User: What surface does this antibody Fv cover on its target, a helix-turn-helix domain protein from an unclassified Pelotomaculum?

The target sequence: MPERAILKKHREKLGLTQQQVADIASINIRQYQRFESGERRISGTSFRIGAAIADILELDVHELVYNHTVEAYLKEKKEMERLKNQSEEE

The starting Fv: VH: QVQLVQSGAEVKKPGASVKVSCKASGYTFTEYYMHWVRQAPGQGLEWMGEIRPEDGTTNYNEKFKSRVTMTRDTSTSTVYMELSSLRSEDTAVYYCAREDHDVDLDLWGQGTTVTVSS VL: DIQMTQSPSSLSASVGDRVTITCRASQGSNNNVAWYQQKPGKAPKLLIYSTSLLHTGVPSRFSGSGSGTDFTFTISSLQPEDIATYYCQQFSSKTVTFGQGTKLEIK

Backbone model:
Amino acid sequence: MPERAILKKHREKLGLTQQQVADIASINIRQYQRFESGERRISGTSFRIGAAIADILELDVHELVYNHTVEAYLKEKKEMERLKNQSEEE
Amino acid sequence: QVQLVQSGAEVKKPGASVKVSCKASGYTFTEYYMHWVRQAPGQGLEWMGEIRPEDGTTNYNEKFKSRVTMTRDTSTSTVYMELSSLRSEDTAVYYCAREDHDVDLDLWGQGTTVTVSS
Amino acid sequence: DIQMTQSPSSLSASVGDRVTITCRASQGSNNNVAWYQQKPGKAPKLLIYSTSLLHTGVPSRFSGSGSGTDFTFTISSLQPEDIATYYCQQFSSKTVTFGQGTKLEIK
């Protein structure tokens, strides 16, 4: 699902208008509308705005701004913990 | 330098048209919306409309919609505002202003004086 | 469309005074108001965006606050170089609206 659709789905589920999201995030309505139309991506805005939108819409910022290197690190860390726990059971 | 430089002053007669230019430099022209705002002598600021330089999409204040045309030339990083059927009340300073992604109108041109007189 | 009404239309104050200008939107909740300073013969200059955030290089004596329909711009200690006309502004879906302006003079 494209980012613009995720934003819209969550906003509508919460019963919020685009104006309400913009007001809570303290950005102008046009800035918010550009995210929902797909003209802009959350990854291209300031951390303040991106974090605010994710919090308001109850989204995980990491799902919106996927970073494959962080994901690879976390997968490797989880596998190392699994192997450590396996050896300790013996 | 990051700047907007506008064309020079214009004197026009009623019924004529004027075309004001605004040349951007020092930033990626197509990434930011450009607005036109005018100010009659002794009066406040009046928004006329905006253009998206990337695709030329415009959005005009209804007051001017029938008489205003905004265009851009991406090869010269320039926006244009043309106002037709001029009247004496169109006498004003015309500003271009850039809308930043996350900050409002953060960069303004120096202004272009248009005088409409018989 | 949303109308922005500034108060007062003009103001005289002494150097060092606290100056307050208000801006009222005609409807709706709105947490995104900008404030501009315009000196005679010059283009407007952005001072405050998103109601309360200082634009780069703006002195800390300038501040903004408010929510809903009522917004306030404050100069904590007026300086001689602050003589100007001040405008509030906001975006709607389809329009940009400026207040009518507040002319600030030194007594």

Advisor: It covers a largely polar patch of helices and loops, rich in arginine. Heavy-chain loops meet target Arg34, Glu39 and Arg40, light-chain loops meet Asp23 and Ser26, and both reach Asn28 and Arg30. All structures and binding effects here are computed, not measured.

Residues marked heavy or light are the antibody's, numbered sequentially along each chain; the rest are the target's. Each step modifies the reference, the best design so far.

User: What happens with heavy Arg52 to Tyr and light Ser92 to Ile? The arginine forms a salt bridge with Glu39, and the serine's backbone hydrogen-bonds to Arg30.

Advisor: Predicted affinity is far lower, and no reliable complex emerges. Tyrosine cannot replace the charge facing Glu39, though either substitution could be responsible.

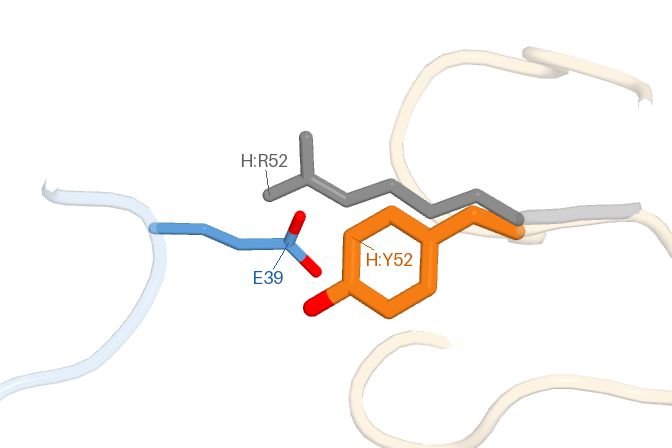
Heavy Arg52 to Tyr near Glu39, overlaid on the reference pose, with the old side chain gray, the new orange and target residues blue. In every panel, a dashed line is a polar contact in that particular model; the discussion ignores those that don't recur across predictions.

User: And heavy Tyr33 to Trp with heavy Asp100 to His? Tyr33 lies against Arg34 and Glu39, hydrogen-bonding to the latter, while Asp100 grazes Gln31.

Advisor: The pair is expected to reduce affinity. Both new residues keep the old contacts, which leaves the decline unexplained.

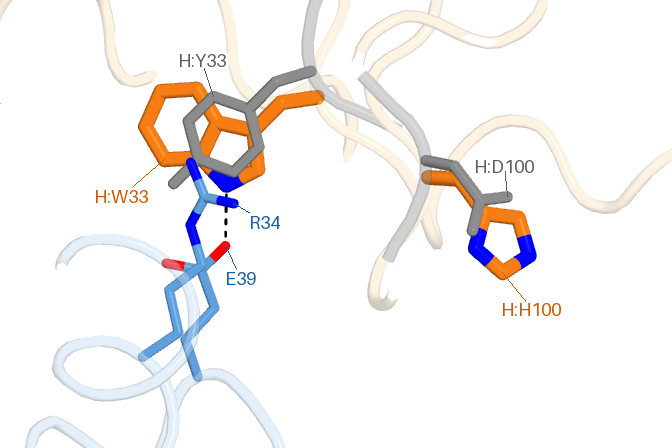
Heavy Tyr33 to Trp and Asp100 to His, with Arg34 and Glu39.

User: Suppose heavy Tyr33 goes to Asp, and heavy Glu50, which pairs with Arg30, goes to Leu?

Advisor: This is strongly disfavored by the calculation, with no dependable pose. Plausibly, aspartate repels Glu39 while leucine leaves Arg30 without its counter-charge, but their effects cannot be separated.

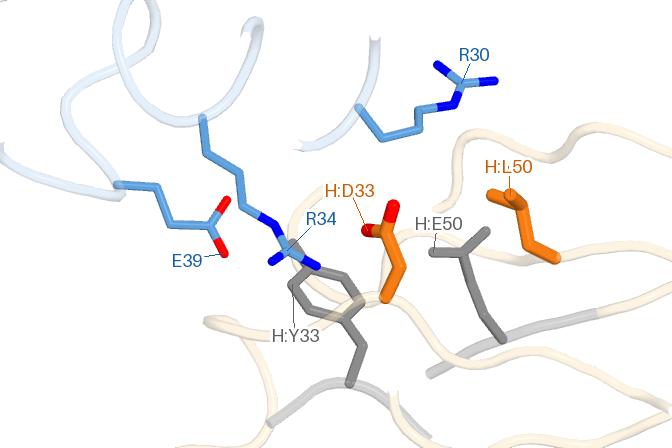
Heavy Tyr33 to Asp and Glu50 to Leu, with Arg30, Arg34 and Glu39.

User: What about light Asn30 to Ser and light Leu53 to Tyr? They only brush Asp23 and Arg48, respectively.

Advisor: Together they are predicted to improve binding, and this becomes the reference. Tyr53 rests against Ser26 and Arg48, Ser30 skims Gln19 and Asp23, and light Asn32 gains a hydrogen bond to Asp23. An aromatic ring suits arginine's flat charged group, although the serine may also contribute.

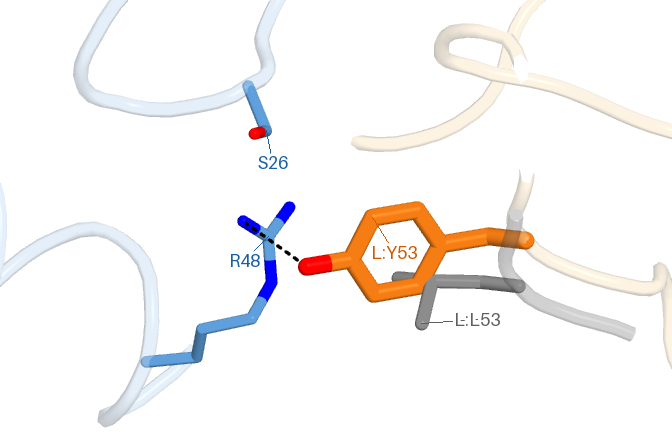
Light Leu53 to Tyr, with Ser26 and Arg48.

User: Light Asn31 sits against Asp23 and hydrogen-bonds to it through the backbone. How does Asn31 to Lys fare?

Advisor: Predicted affinity is lower. Lysine keeps both contacts but forms no salt bridge, so the nearby opposite charge apparently offers little. The contacts do not explain the loss itself.

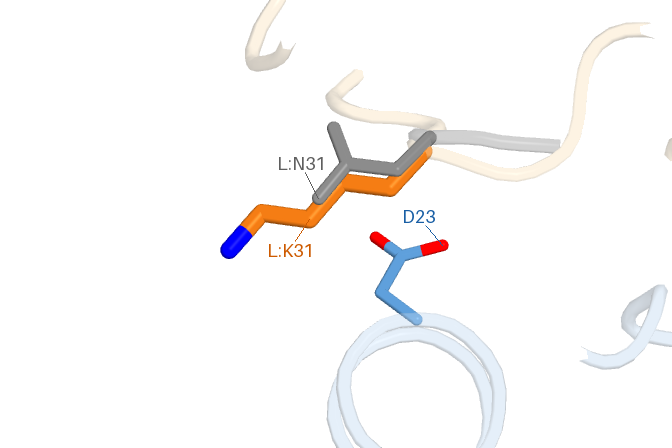
Light Asn31 to Lys, beside Asp23.

User: How about heavy Asp102 to Phe with light Ser92 to Ala? Asp102 pairs with Arg40, hydrogen-bonds to Thr45 and the Ser46 backbone, and touches Ile49. Ser92 has its backbone bond to Arg30.

Advisor: They are expected to reduce affinity sharply, and the Fv finds no convincing placement. Phenylalanine cannot reproduce the carboxylate's polar network, a likely cause, though the alanine is not tested alone.

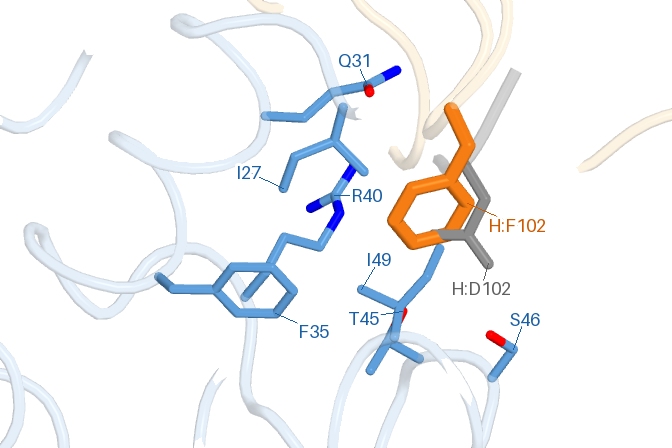
Heavy Asp102 to Phe, with target residues including Arg40, Thr45, Ser46 and Ile49.

User: Light Asn32 hydrogen-bonds to Asp23 and the Ile27 backbone, and leans on Asn28. What does Asn32 to Leu do?

Advisor: It is predicted to impair binding severely, leaving the pose uncertain. Leucine is similar in size but has no amide, which suggests this spot needs a polar side chain.

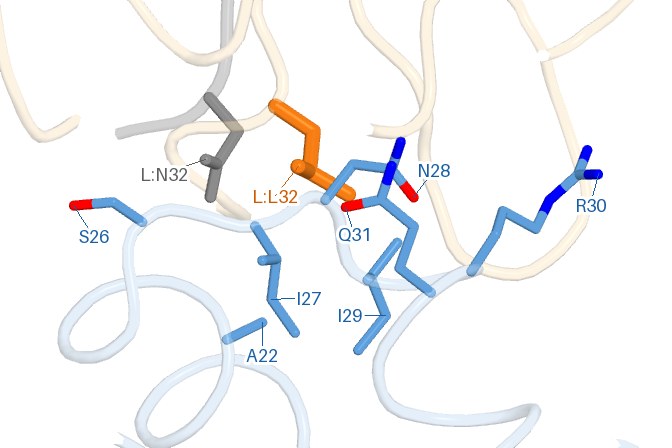
Light Asn32 to Leu, overlaid on the reference pose, with target residues including Ser26, Ile27 and Asn28.

User: And light Thr95 to Gly, where the backbone hydrogen-bonds to Arg30?

Advisor: That is disfavored by the calculation. Glycine hardly reaches Arg30, light Ser92 and Ser93 lose their backbone bonds to it, and light Asn32 loses its bond to Asp23. Glycine probably loosens the loop, so a side chain can matter even where the backbone makes the contact.

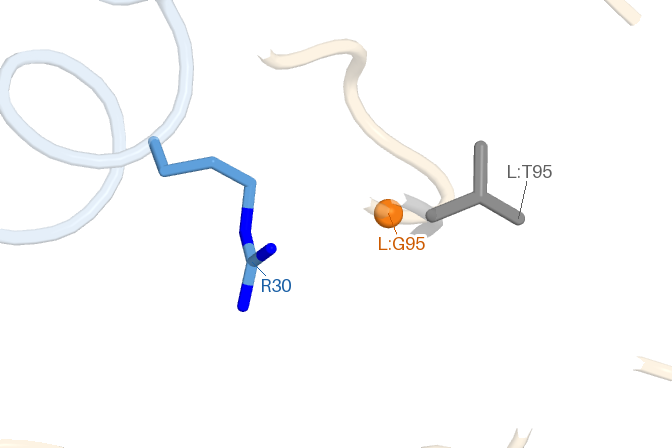
Light Thr95 to Gly, beside Arg30.

User: What if heavy Tyr33 to Phe accompanies heavy Asp102 to Phe? The old residues bond to Glu39 and to the Arg40 site, respectively.

Advisor: Predicted affinity falls steeply, without a trustworthy complex. Both the tyrosine hydroxyl and the carboxylate disappear. Phe102 has now featured in two large losses, making it a suspect, though never in isolation.

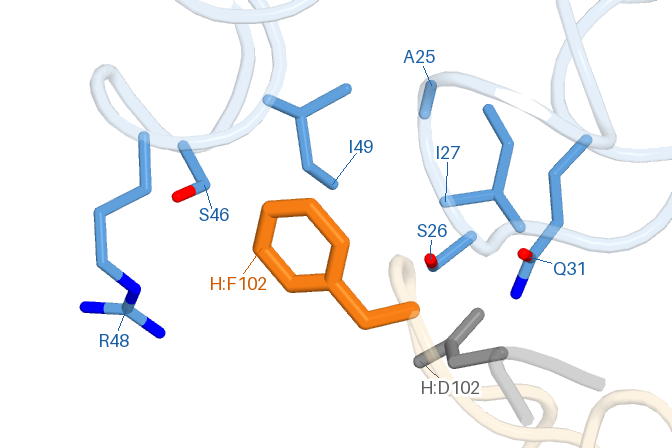
Heavy Asp102 to Phe, with target residues including Gln31, Ser46, Arg48 and Ile49.

User: Light Ser29 makes only glancing contact with Gln19 and Asp23. What follows from Ser29 to Ile?

Advisor: Binding is predicted to be greatly impaired, and no clear pose results. Such faint contacts do not account for that; perhaps a branched side chain distorts the loop.

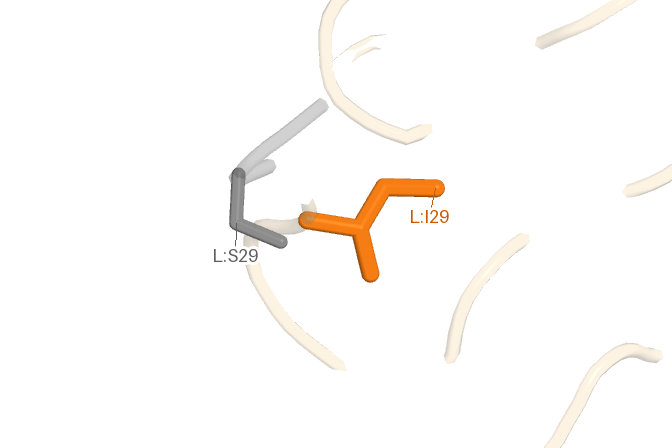
Light Ser29 to Ile, overlaid on the reference pose, with no target residue close enough to draw.

User: What about heavy His101 to Pro? The histidine lies against Arg40, and its backbone hydrogen-bonds to Gln31 and Arg40.

Advisor: Proline is expected to enhance affinity and joins the reference. It keeps those contacts, and heavy Asp102 now nestles against Thr45, although light Asn32 gives up its bond to Asp23. The ring may stiffen the loop in a shape that suits the target.

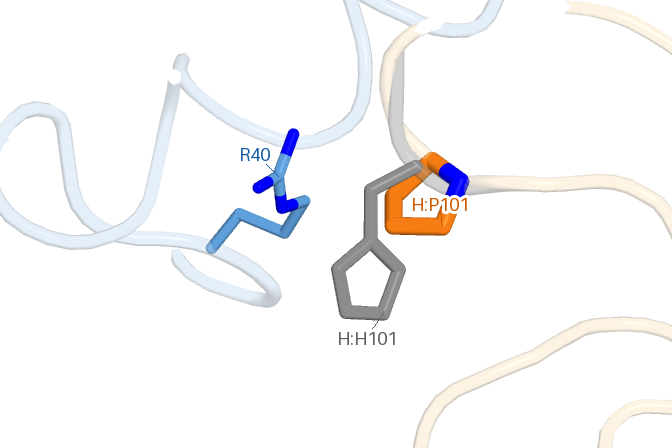
Heavy His101 to Pro, beside Arg40.

User: And heavy Val103 to Ile, where valine just skims Asn28 and Gln31?

Advisor: Predicted affinity is essentially unchanged, so valine stays. Isoleucine touches the same residues just as lightly, and its extra carbon seems to add nothing.

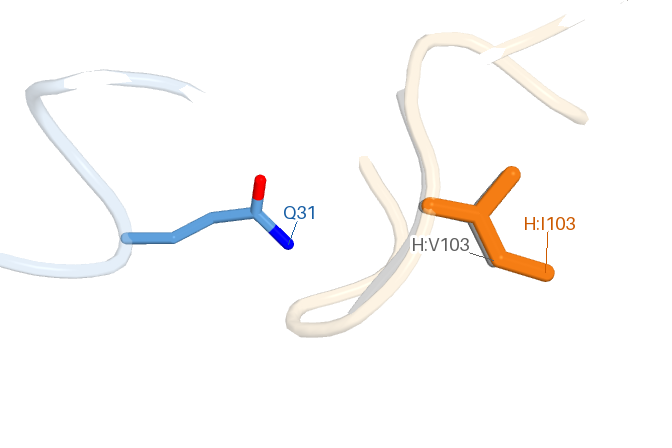
Heavy Val103 to Ile, near Gln31.

User: Light Phe91 presses against Asn28 and Arg30. How does Phe91 to Trp compare?

Advisor: The calculation disfavors it heavily. Tryptophan keeps both contacts, but the heavy chain shifts its bonds: heavy Glu50 gains a salt bridge to Arg34 and heavy Glu99 a hydrogen bond to Gln31, while heavy Asp102 loses its backbone bond to Gln31. The larger ring may disturb the overall fit.

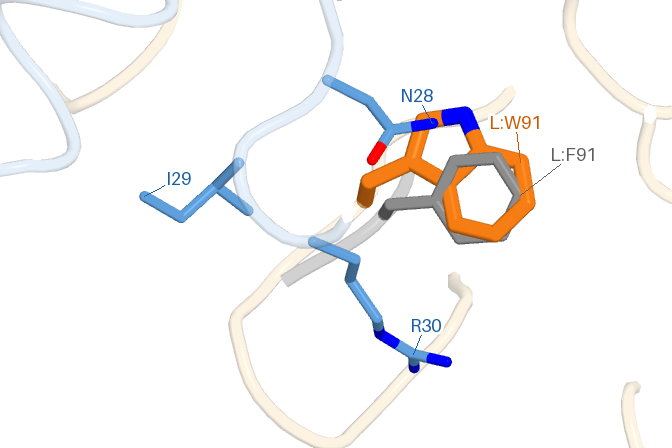
Light Phe91 to Trp, with Asn28, Ile29 and Arg30.

User: Consider light Ser29 to Val with light Ser92 to Gly. One serine grazes Gln19 and Asp23, and the other's backbone bonds to Arg30.

Advisor: A large reduction in affinity is expected, with no settled pose. Valine branches like the earlier isoleucine, and glycine could slacken the loop around Arg30. Either might be the cause.

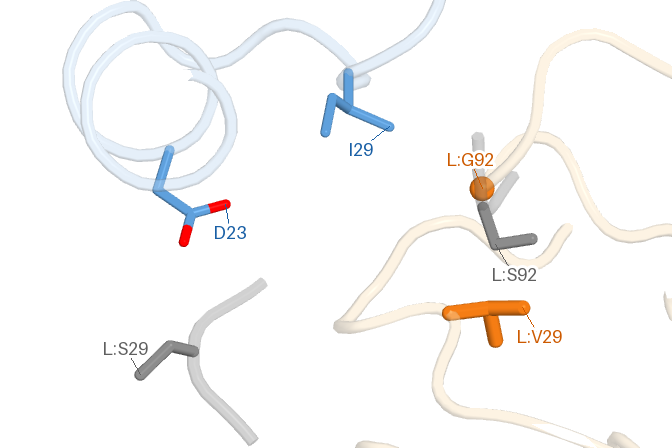
Light Ser92 to Gly and Ser29 to Val, with Asp23 and Ile29.

User: What of heavy Val103 to Ile together with light Asn32 to Gln? The valine skims Asn28 and Gln31, and Asn32 now just rests on Asn28.

Advisor: Predicted affinity is higher, and both enter the reference. Gln32 spreads across Ser26, Ile27 and Asn28, while Ile103 stays marginal and heavy Asp104 loses a hydrogen bond to Asn28. Since isoleucine alone makes no difference, glutamine probably drives the gain, reaching farther while keeping the amide that leucine lacks.

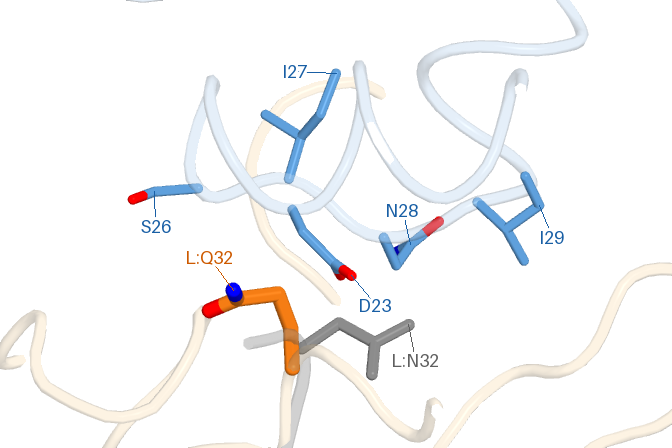
Light Asn32 to Gln, with target residues including Ser26, Ile27 and Asn28.

User: And light Ser50 to Lys with light Phe91 to His? Ser50 hydrogen-bonds to the Ser26 backbone, and Phe91 lies on Asn28 and Arg30.

Advisor: These are predicted to impair binding badly, and the complex is no longer well defined. Lysine may be too long for the serine's place, and histidine offers a smaller, more polar ring; their shares are unknown.

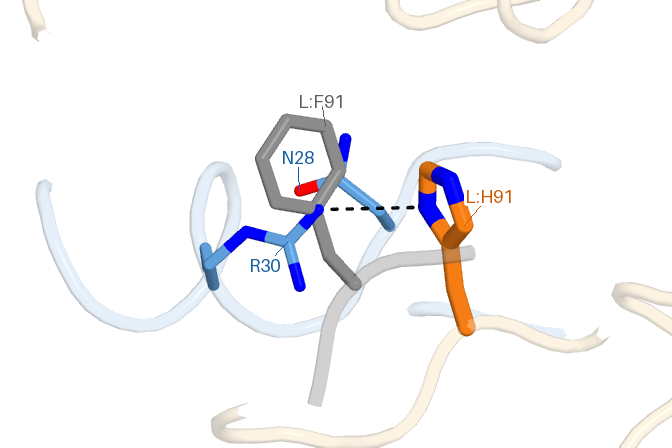
Light Phe91 to His, with Asn28 and Arg30.

User: Heavy Glu54 has no consistent contact with the target. What does Glu54 to Lys do?

Advisor: The calculation shows no real preference, and the reference stands. Lysine makes no lasting contact either, which probably explains why reversing the charge matters so little.

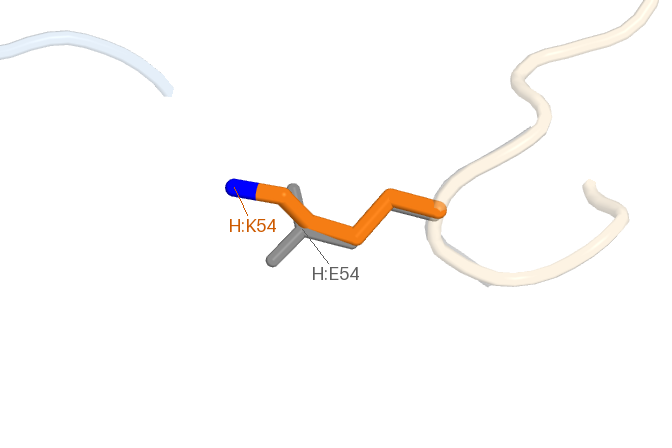
Heavy Glu54 to Lys, with no target residue close enough to draw.

User: Which design comes out best, and what does this target want from a binder?

Advisor: The best carries heavy Pro101 and Ile103 with light Ser30, Gln32 and Tyr53. Its predicted affinity is far higher than the start's, and its interface is modelled with moderate confidence.

Its sequence: VH: QVQLVQSGAEVKKPGASVKVSCKASGYTFTEYYMHWVRQAPGQGLEWMGEIRPEDGTTNYNEKFKSRVTMTRDTSTSTVYMELSSLRSEDTAVYYCAREDPDIDLDLWGQGTTVTVSS VL: DIQMTQSPSSLSASVGDRVTITCRASQGSSNQVAWYQQKPGKAPKLLIYSTSYLHTGVPSRFSGSGSGTDFTFTISSLQPEDIATYYCQQFSSKTVTFGQGTKLEIK

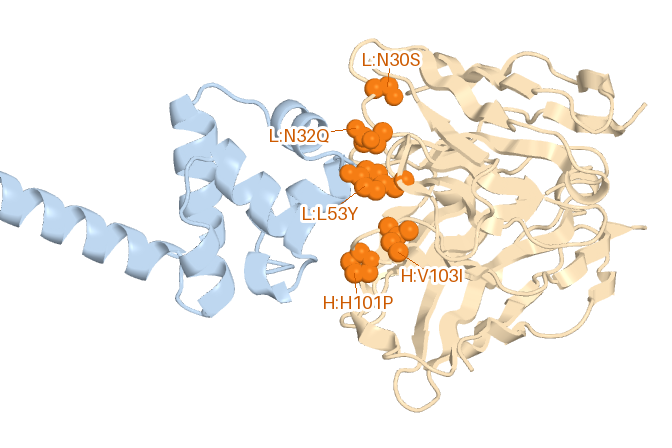
The whole final complex, with the target pale blue, the Fv pale orange and side chains that differ from the start as orange spheres.

The predictions favor matched charges on the heavy chain: Glu50, Glu99 and Asp102 facing target Arg30, Arg34 and Arg40, and Arg52 facing target Glu39, supported by heavy Tyr33. Evidence for these rests on contacts and paired substitutions. At heavy 101, a rigid proline is preferred to histidine.

On the light chain, they favor backbone bonds to Arg30 from positions 92 to 95, phenylalanine at 91, asparagine at 31 and the longer amide of glutamine at 32. Tyr53 against Arg48 also appears useful, though it arrives alongside Ser30.

They argue against stripping out the charged partners and, on the light chain, against branched residues at 29, lysine at 31, leucine at 32, tryptophan at 91 and glycine in the loop that holds Arg30.